# Reshaping a nanobody paratope against an AlpA family transcriptional regulator

The target is an AlpA family transcriptional regulator from bacteria, possibly one domain of it. Its site poses a mixed chemical problem. Leu66, Val69, Leu72 and Met73 offer a greasy helical surface, Ser37, Asn40 and Lys44 form a polar patch, and the stretch from Glu29 to Leu33 exposes backbone groups. A binder must satisfy all three. Both the structures and the verdicts on binding here are computed, not measured.

Target sequence: MQEVQVSTQAQFKHFTHNDRVIKLRDVIELTGLKKTSIYNLIKKNEFPKQITLARNSVGWVQSEVLQWVNDLMINRDLLH

The binder is a nanobody, numbered sequentially along the chain shown.

Starting binder sequence: QVQLVESGGRLVQTGGSLRLSCAASGDTSSIINMGWFRQAPGKEREFVAAILWNSEITYYADSVAGRFTISRDNAKNTVALQMNSLKPEDTAIYYCAAVSIDDDDTITNYWGQGTQVTVSS

Computed backbone of the complex, before any changes:
Amino acid sequence: MQEVQVSTQAQFKHFTHNDRVIKLRDVIELTGLKKTSIYNLIKKNEFPKQITLARNSVGWVQSEVLQWVNDLMINRDLLH
Amino acid sequence: QVQLVESGGRLVQTGGSLRLSCAASGDTSSIINMGWFRQAPGKEREFVAAILWNSEITYYADSVAGRFTISRDNAKNTVALQMNSLKPEDTAIYYCAAVSIDDDDTITNYWGQGTQVTVSS
């Protein structure tokens, strides 16, 4: 079990020690999202932006993906 | 469609412990995370803790970190909140929450009915 501390304040992130660049497989495992759902969200510009790795590969900052998932619960609560 | 039912709220003394439970039913395969919010009298509802359904990574509000533990029982589709070192400030109605995504990529938030936790001096 891994614990990640996440603030509801949108202005900062506190994941530097746990932060990693992760690939699509890892995003699926962390979030439980289907591959097709992730691609659809990317098309709509509604998913954390990718970063370019060496040799034309891409990935994501793990803390940004985790914050995105948590925001679905926290920020949508405010819109209830 | 997902239904959430909380249980375990009661009166406890300062310094005590309490375990809340939330049972999920319905289309539980669509859940991507579950968590707990609370609302004290005269205050806005606030985030307490969440757990990602698939990876079981946990998140906590600063006010409860180190005292509360969220966990999942996959066999029962149940999420629990273990609350230790309770303070009068923890007095609130505690709500279970879930986020789901369906086959059309529609994201929906679900809430339980709430369970009252009262921490006396």

In the starting model, binder CDR2 lies along target residues Glu29 to Gly32 and Val69, while CDR3 spans Leu72, Met73 and the polar patch. Each mutant below is built on the running best, which changes only when a mutant is predicted to bind better.

## 1. N33E+N54G

In CDR1, the Asn33 side chain hydrogen-bonds to the backbone of target Val69. In CDR2, Asn54 does the same to Glu29 and rests against Gly32. For N33E+N54G, the model expects binding to fall sharply, and the start remains the running best. No pose is reliable enough to show new contacts. One likely factor is that glycine has no side chain with which to replace Asn54's hydrogen bond.

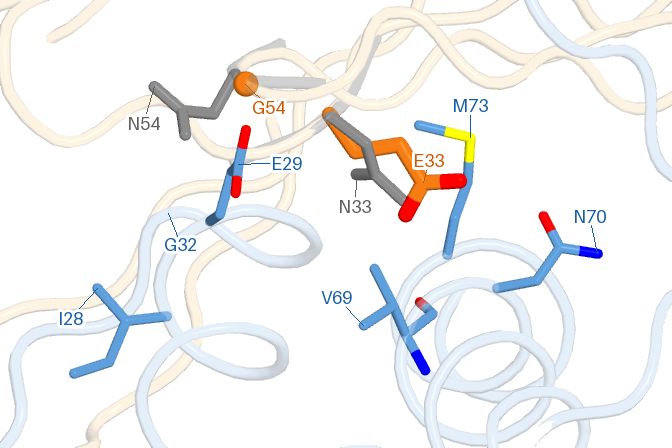
N54G and N33E laid onto the earlier pose, near target Glu29, Gly32 and Val69, with old side chains gray, new ones orange and target residues blue. In every panel, a dashed line is a polar contact in that particular model; the discussion ignores those that don't recur across predictions.

## 2. I32P+N54I+S55G

Ile32 in CDR1 makes only slight contact with target Thr31, Leu33 and Leu72. Asn54 holds Glu29 and Gly32, and its neighbor Ser55 hydrogen-bonds to the backbone of Leu30. Scored I32P+N54I+S55G. Verdict: a large predicted loss, so the running best stands. The new contacts cannot be read with confidence. Neither isoleucine nor glycine has a polar side chain to replace the two CDR2 hydrogen bonds, which may contribute.

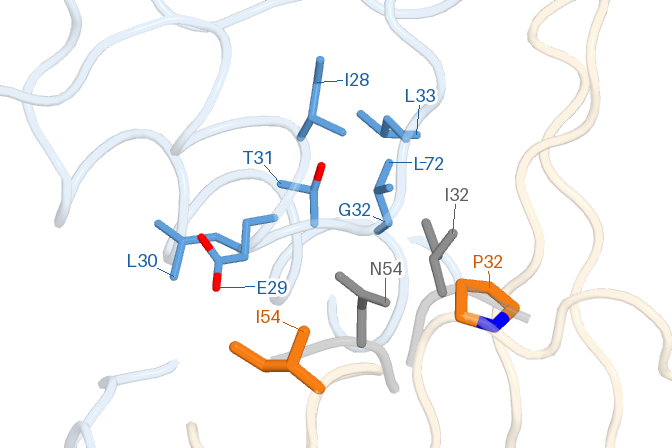
N54I and I32P laid onto the earlier pose, near target Glu29, Gly32, Leu33 and Leu72.

## 3. N33F+A50P+D105N

Asn33 again starts with its bond to Val69, and Ala50 in CDR2 only grazes Met73. Asp105 in CDR3 hydrogen-bonds to target Ser37 and Asn40. The effect of N33F+A50P+D105N on binding is predicted to be strongly negative, and the running best is kept. The model settles on no dependable arrangement. Asparagine lacks aspartate's negative charge, which may weaken the hold on the polar patch.

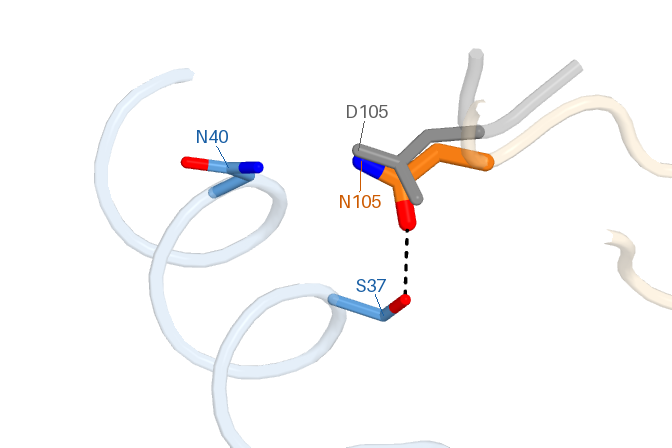
D105N, with target Ser37 and Asn40.

## 4. N33D+L52I+A97L

Here Asn33 is joined by Leu52 in CDR2, which lies against Val69, and Ala97 in CDR3, which hardly meets Met73. When introduced into this binder, N33D+L52I+A97L is predicted to impair binding to the target, though less severely than the mutants above. The running best is unchanged. The pose shifts: Asp33 and Leu97 now meet Met73, and Ile52 meets Leu30 and Thr31. Asn54 loses its contacts with Glu29 and Gly32, while Ser55 bonds to Glu29 instead of Leu30. The lost Asn54 contacts may outweigh the added greasy ones.

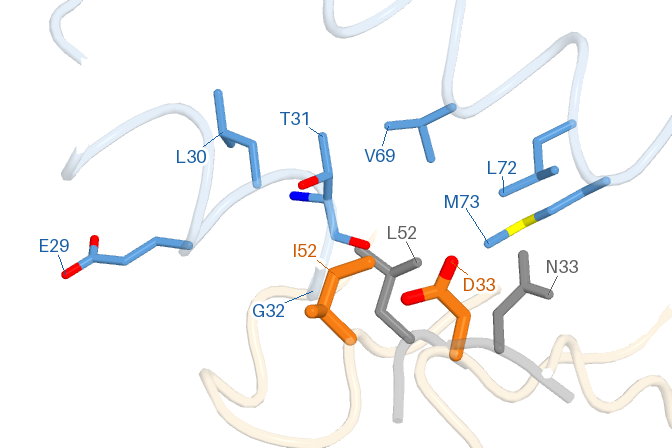
L52I and N33D, near target Glu29, Leu30, Thr31, Val69 and Met73.

## 5. M34I+L52M+N109H

Met34 in CDR1 barely reaches Met73, Leu52 covers Val69, and Asn109 in CDR3 hydrogen-bonds to the backbone of Leu72. For M34I+L52M+N109H, the model expects binding to rise, and this mutant becomes the running best. Met52 now spans Leu30, Thr31, Leu66 and Val69. His109 keeps the Leu72 bond and adds contact with Arg76 and Leu78, while Ile34 still adds little. The pose also shifts, bringing Asn33 against Val69 and Met73. Methionine's longer nonpolar chain plausibly helps, but the three substitutions are not separated.

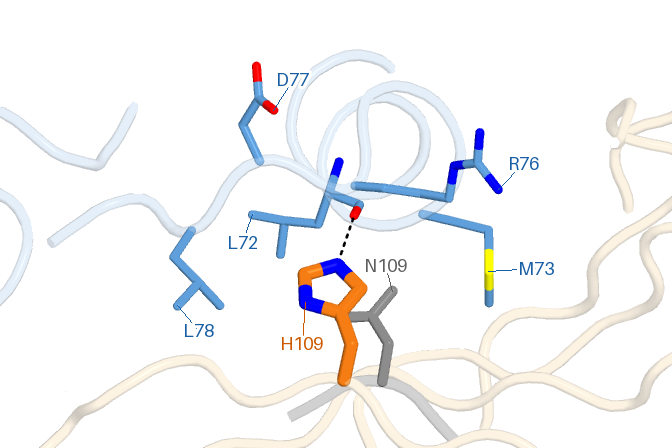
N109H, with target Leu72, Met73, Arg76 and Leu78.

## 6. N54Y+S55D+A98M

Asn54 and Ser55 still hydrogen-bond to the backbones of Glu29 and Leu30, and Ala98 in CDR3 lies at the edge of Met73. Scored N54Y+S55D+A98M. Verdict: a large predicted loss, and the running best stays. Tyr54 touches Gly32 and Asp55 touches Leu30, but both hydrogen bonds are gone. Met98 gains nothing notable, though Asp105 adds contact with Asn40. The missing polar links are a possible reason.

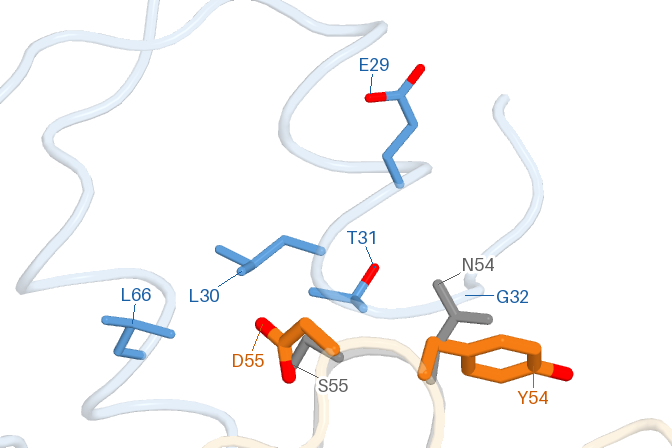
N54Y and S55D, with the old binder laid onto the new pose, near target Glu29, Leu30 and Gly32.

## 7. I34M+N54G

This mutant restores the original Met34, in place of an isoleucine that hardly meets Met73, and again removes the Asn54 side chain from Glu29 and Gly32. The effect of I34M+N54G on binding is predicted to be strongly negative, so the running best is retained. Met34 still makes little contact, and Gly54 only brushes the stretch from Glu29 to Gly32. The contacts point towards the lost Asn54 hydrogen bond, without proving it decisive.

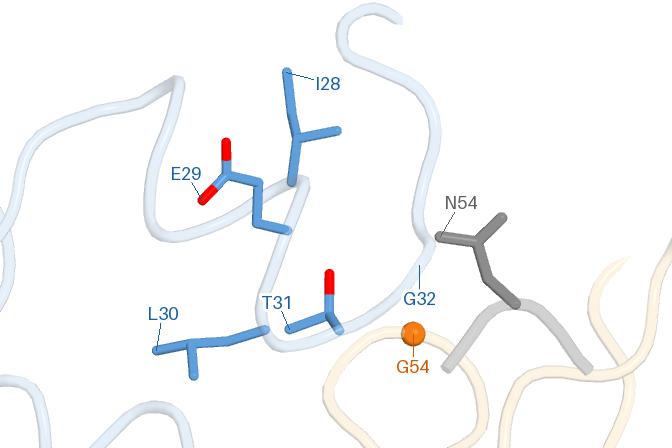
N54G, with target Glu29, Leu30, Thr31 and Gly32.

## 8. I32V+N54L+S55Y

Since the last accepted pose shift, Ile32 lies against target Leu33, Val69 and Leu72. Asn54 and Ser55 keep their backbone bonds to Glu29 and Leu30. When introduced into this binder, I32V+N54L+S55Y is predicted to impair binding to the target severely, and the running best holds. Its contacts are too uncertain to interpret. Leucine cannot hydrogen-bond through its side chain, so the link to Glu29 is probably lost.

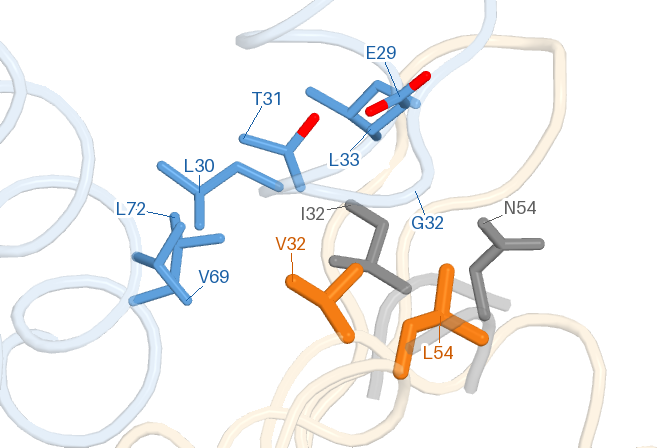
I32V and N54L, near target Glu29, Gly32, Leu33, Val69 and Leu72.

## 9. I32T+S55K+A97V

Ile32 fills the same greasy contact, Ser55 bonds to Leu30, and Ala97 scarcely reaches Met73. For I32T+S55K+A97V, the model expects binding to fall sharply, leaving the running best in place. Thr32 keeps Leu72 but loses Leu33 and Val69. Lys55 meets Glu29 and Leu30, and Val97 meets Met73. The pose shifts, with Ile101 gaining Trp68 and Leu72 while Asn54 leaves Gly32. Threonine is more polar than isoleucine, which may suit this greasy pocket poorly.

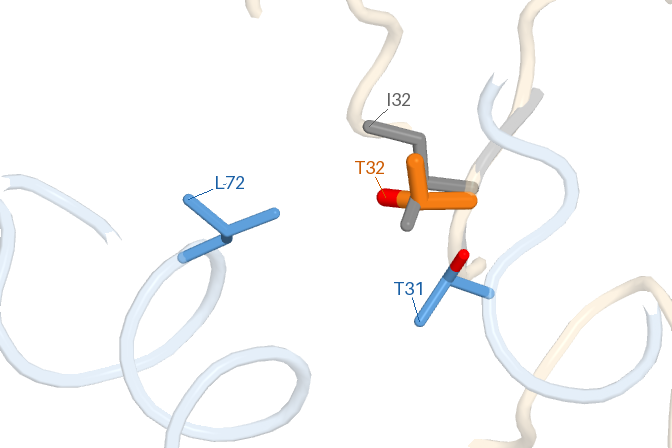
I32T, with the old binder laid onto the new pose, near target Thr31 and Leu72.

## 10. G35A+S55D+I107T

Gly35 in CDR1 sits at the margin of Met73, Ser55 bonds to Leu30, and Ile107 in CDR3 lies against Leu72. Scored G35A+S55D+I107T. Verdict: a large predicted loss, with no change to the running best. No trustworthy set of new contacts emerges. Threonine's added polarity may be a poor exchange for isoleucine beside Leu72.

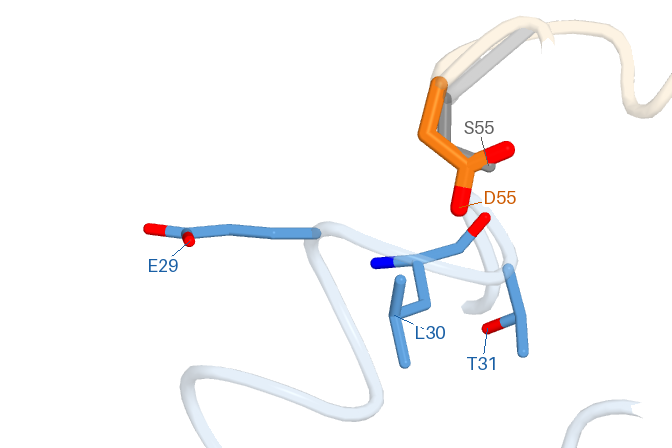
S55D laid onto the earlier pose, near target Glu29, Leu30 and Thr31.

## 11. A50V+M52L+V99A

Ala50 now touches Met73, Met52 spans Leu30, Thr31, Leu66 and Val69, and Val99 in CDR3 covers Leu72 and Met73. The effect of A50V+M52L+V99A on binding is predicted to be strongly negative, and the running best remains. In a shifted pose, Val50 keeps Met73, but Leu52 retains only Val69 and Ala99 only Leu72. The likely cost is lost nonpolar contact from the shorter side chains at 52 and 99.

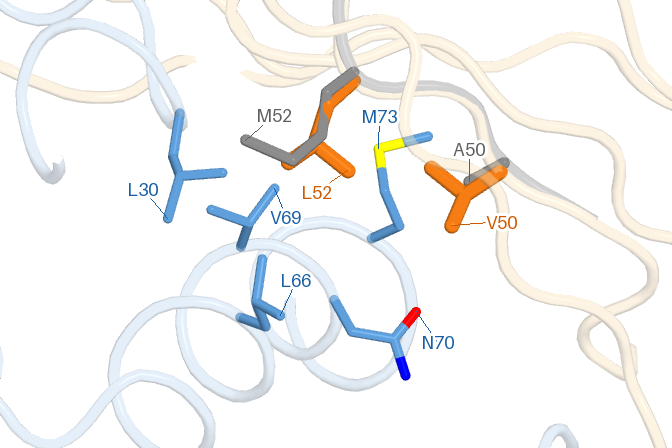
M52L and A50V, with the old binder laid onto the new pose, near target Leu30, Leu66, Val69 and Met73.

## 12. S55A+Y59W

Ser55 hydrogen-bonds to the backbone of Leu30. Tyr59, also in CDR2, bonds to the backbone of Leu66 and rests on Asn70. When introduced into this binder, S55A+Y59W is predicted to improve binding to the target, and it becomes the running best. Trp59 covers Leu66, Val69 and Asn70, while Ala55 hardly meets Leu30. Asn54 also loses its bond to Glu29. Tryptophan's larger aromatic surface may compensate for these polar losses.

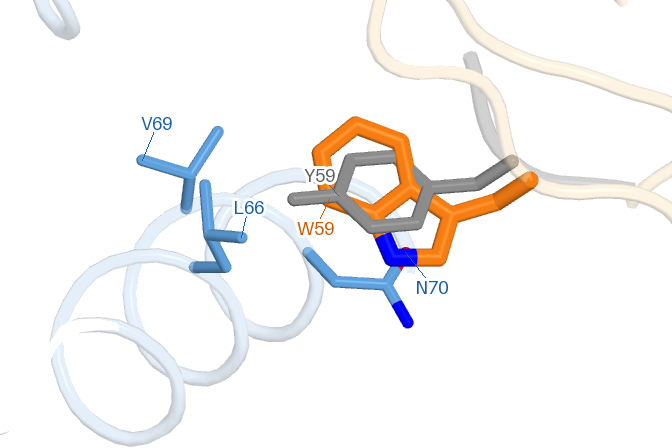
Y59W, with target Leu66, Val69 and Asn70.

## 13. I32T+W59L

Ile32 now contacts Leu33 and Val69, and Trp59 covers Leu66, Val69 and Asn70. For I32T+W59L, the model expects binding to fall sharply, so the running best is kept. The modelled interface is too unsure to yield contacts. Leucine is smaller than tryptophan and not aromatic, so it probably covers less of this surface.

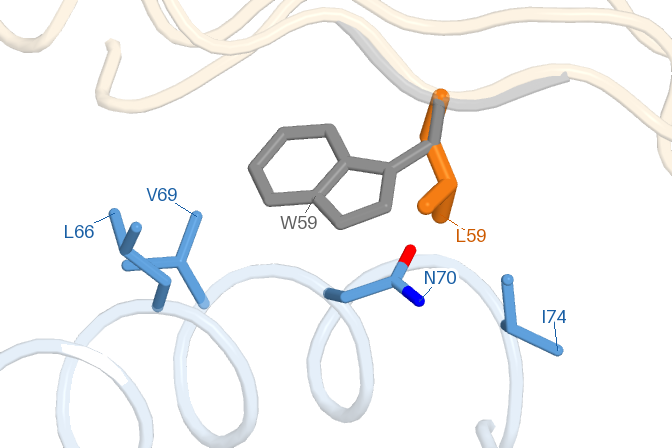
W59L laid onto the earlier pose, near target Leu66, Val69, Asn70 and Ile74.

## 14. A55M+I57R+V99H

Ala55 barely meets Leu30, Ile57 in CDR2 lies against Leu66, and Val99 covers Leu72 and Met73. Scored A55M+I57R+V99H. Verdict: a large predicted loss, and the running best survives. Met55 reaches Glu29, Arg57 moves to Leu30, and His99 hydrogen-bonds to the backbone of Leu72. The shifted pose brings Trp59 to Met73, Ile107 to Trp68 and the backbone of Asp104 to Lys44. However, Ile32 and Asn33 lose Val69. With contacts both won and lost, the cause stays open.

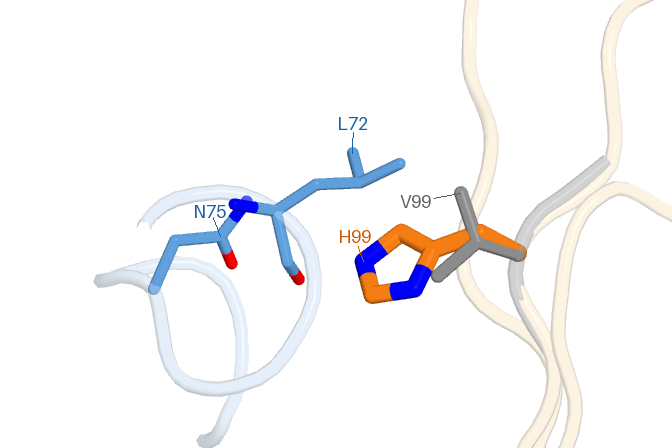
V99H, with the old binder laid onto the new pose, near target Leu72 and Asn75.

## 15. I34F+A55V+I101K

Ile34 and Ala55 make slight contact with Met73 and Leu30 respectively, whereas Ile101 in CDR3 sits firmly on Leu33. The effect of I34F+A55V+I101K on binding is predicted to be strongly negative, and the running best stands. The new contacts remain unresolved. Lysine's charge is probably a poor match for nonpolar Leu33.

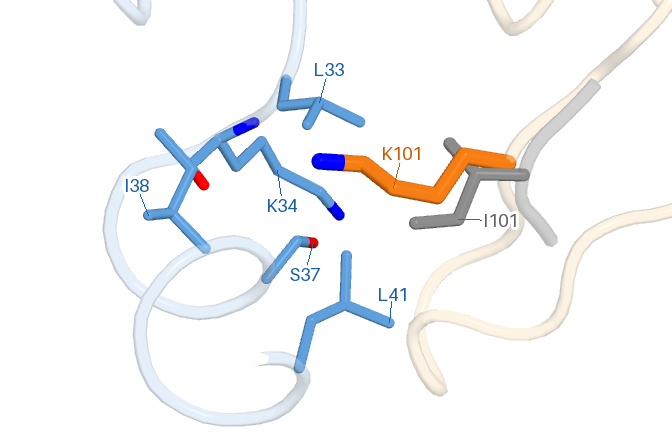
I101K laid onto the earlier pose, near target Leu33, Lys34, Ser37 and Leu41.

## 16. I32F+G35T+V99I

Ile32 contacts Leu33 and Val69, Gly35 skirts Met73, and Val99 covers Leu72 and Met73. When introduced into this binder, I32F+G35T+V99I is predicted to impair binding to the target severely, so the running best is unchanged. The model offers no secure view of the interface. All three new side chains are larger than the old ones, and crowding is a possible cause.

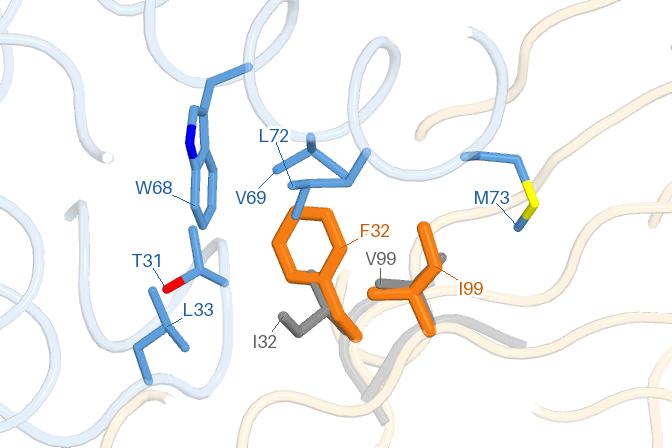
I32F and V99I laid onto the earlier pose, near target Leu33, Val69, Leu72 and Met73.

## 17. I57L+V99M+D105S

Ile57 lies on Leu66, Val99 on Leu72 and Met73, and Asp105 bonds to Ser37 and Asn40. For I57L+V99M+D105S, the model expects binding to fall sharply, and the running best is retained. Nothing firm can be said of the new contacts. Serine is shorter than aspartate and uncharged, so it may hold the polar patch less well.

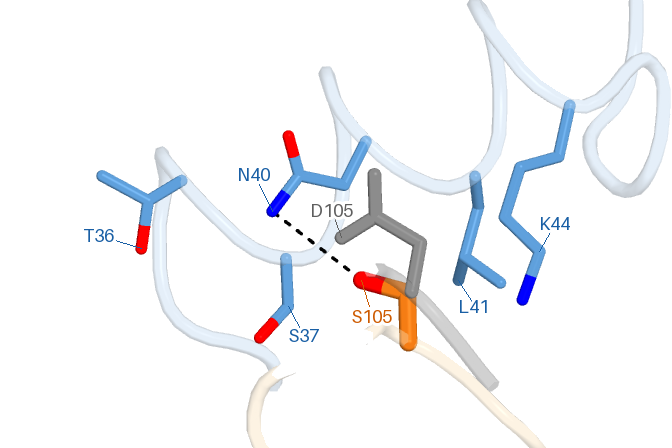
D105S, with target Ser37, Asn40, Leu41 and Lys44.

## 18. N54D+D103N+D105Y

Asn54 now makes only light contact between Glu29 and Gly32, and Asp103 in CDR3 merely approaches Lys34. Asp105 still bonds to Ser37 and Asn40. Scored N54D+D103N+D105Y. Verdict: a large predicted loss, leaving the running best as it was. The resulting contacts are not defined with confidence. Tyrosine removes the negative charge at 105, which may again matter.

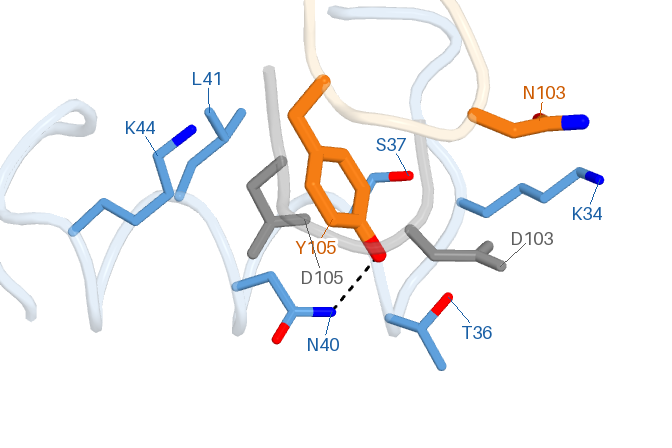
D105Y and D103N, near target Lys34, Ser37, Asn40 and Lys44.

## 19. N33A+A50E+S100G

Asn33 hydrogen-bonds to the backbone of Val69 and touches Met73, Ala50 rests on Met73, and Ser100 in CDR3 has no steady target contact. The effect of N33A+A50E+S100G on binding is predicted to be positive, and this mutant becomes the running best. Ala33 barely touches Val69 and Met73, Glu50 keeps Met73, and Gly100 remains without contact. The pose shifts and Val99 loses Met73. These contacts do not explain the gain, and no single substitution can claim it.

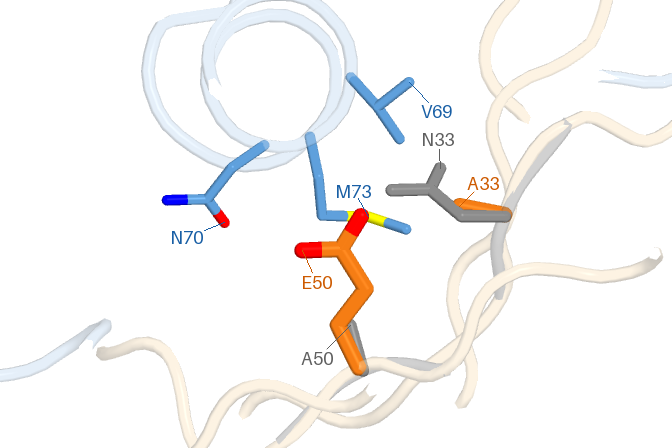
N33A and A50E, with the old binder laid onto the new pose, near target Val69, Asn70 and Met73.

## The overall best

The last mutant is the overall best, with binding predicted to be far stronger than at the start. It carries N33A, M34I, A50E, L52M, S55A, Y59W, S100G and N109H.

Final binder sequence: QVQLVESGGRLVQTGGSLRLSCAASGDTSSIIAIGWFRQAPGKEREFVAEIMWNAEITWYADSVAGRFTISRDNAKNTVALQMNSLKPEDTAIYYCAAVGIDDDDTITHYWGQGTQVTVSS

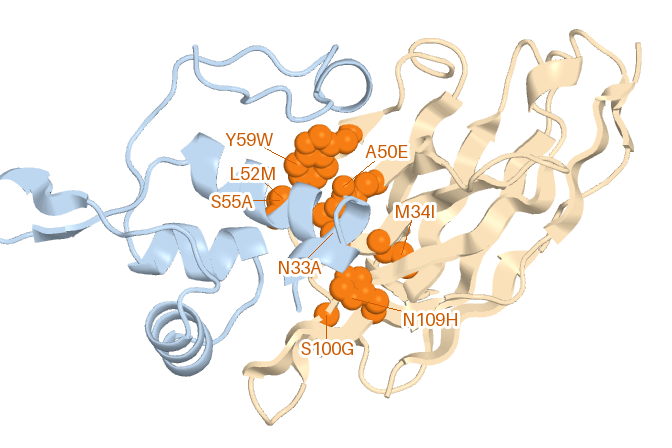
The whole final complex, with the target pale blue, the binder pale orange and the side chains that differ from the start shown as orange spheres.

## What this target wants from a binder

The predictions favor a broad nonpolar face in CDR2. Met52 spans Leu30, Leu66 and Val69, and Trp59 covers Phe12, Leu66, Val69 and Asn70. Isoleucine or leucine at 52 and leucine at 59 appear only in losing mutants. Ile57 adds contact with Leu66, and both its replacements, arginine and leucine, also fall in losing company.

Around this face, the predictions favor keeping Ile32 against Leu33 and Val69, Val99 on Leu72, Ile101 on Leu33 and Leu41, and Ile107 on Trp68 and Leu72. Polar or charged replacements look risky here, but so do several nonpolar ones, so size and shape may matter as well. At the polar patch, the favored residue is Asp105, whose side chain bonds to Ser37 and Asn40 and whose backbone bonds to Lys44. Asparagine, serine and tyrosine all accompany large predicted losses. His109 is favored at the far edge, where it bonds to the Leu72 backbone and meets Arg76 and Leu79.

Other positions call for more caution. Every replacement of Asn54 coincides with a large predicted loss, so keeping it is prudent, although its hydrogen bond to Glu29 disappears in a winning mutant. At 55, alanine is tolerated alongside Y59W, while larger or charged side chains appear only in losses. Asn33 is not essential in the final context, since alanine replaces it in a winning mutant, and Glu50 is accepted beside Met73 for reasons the contacts leave unclear. Because nearly all these substitutions were made in groups, each lesson about a single position remains a predicted tendency, best tested one substitution at a time.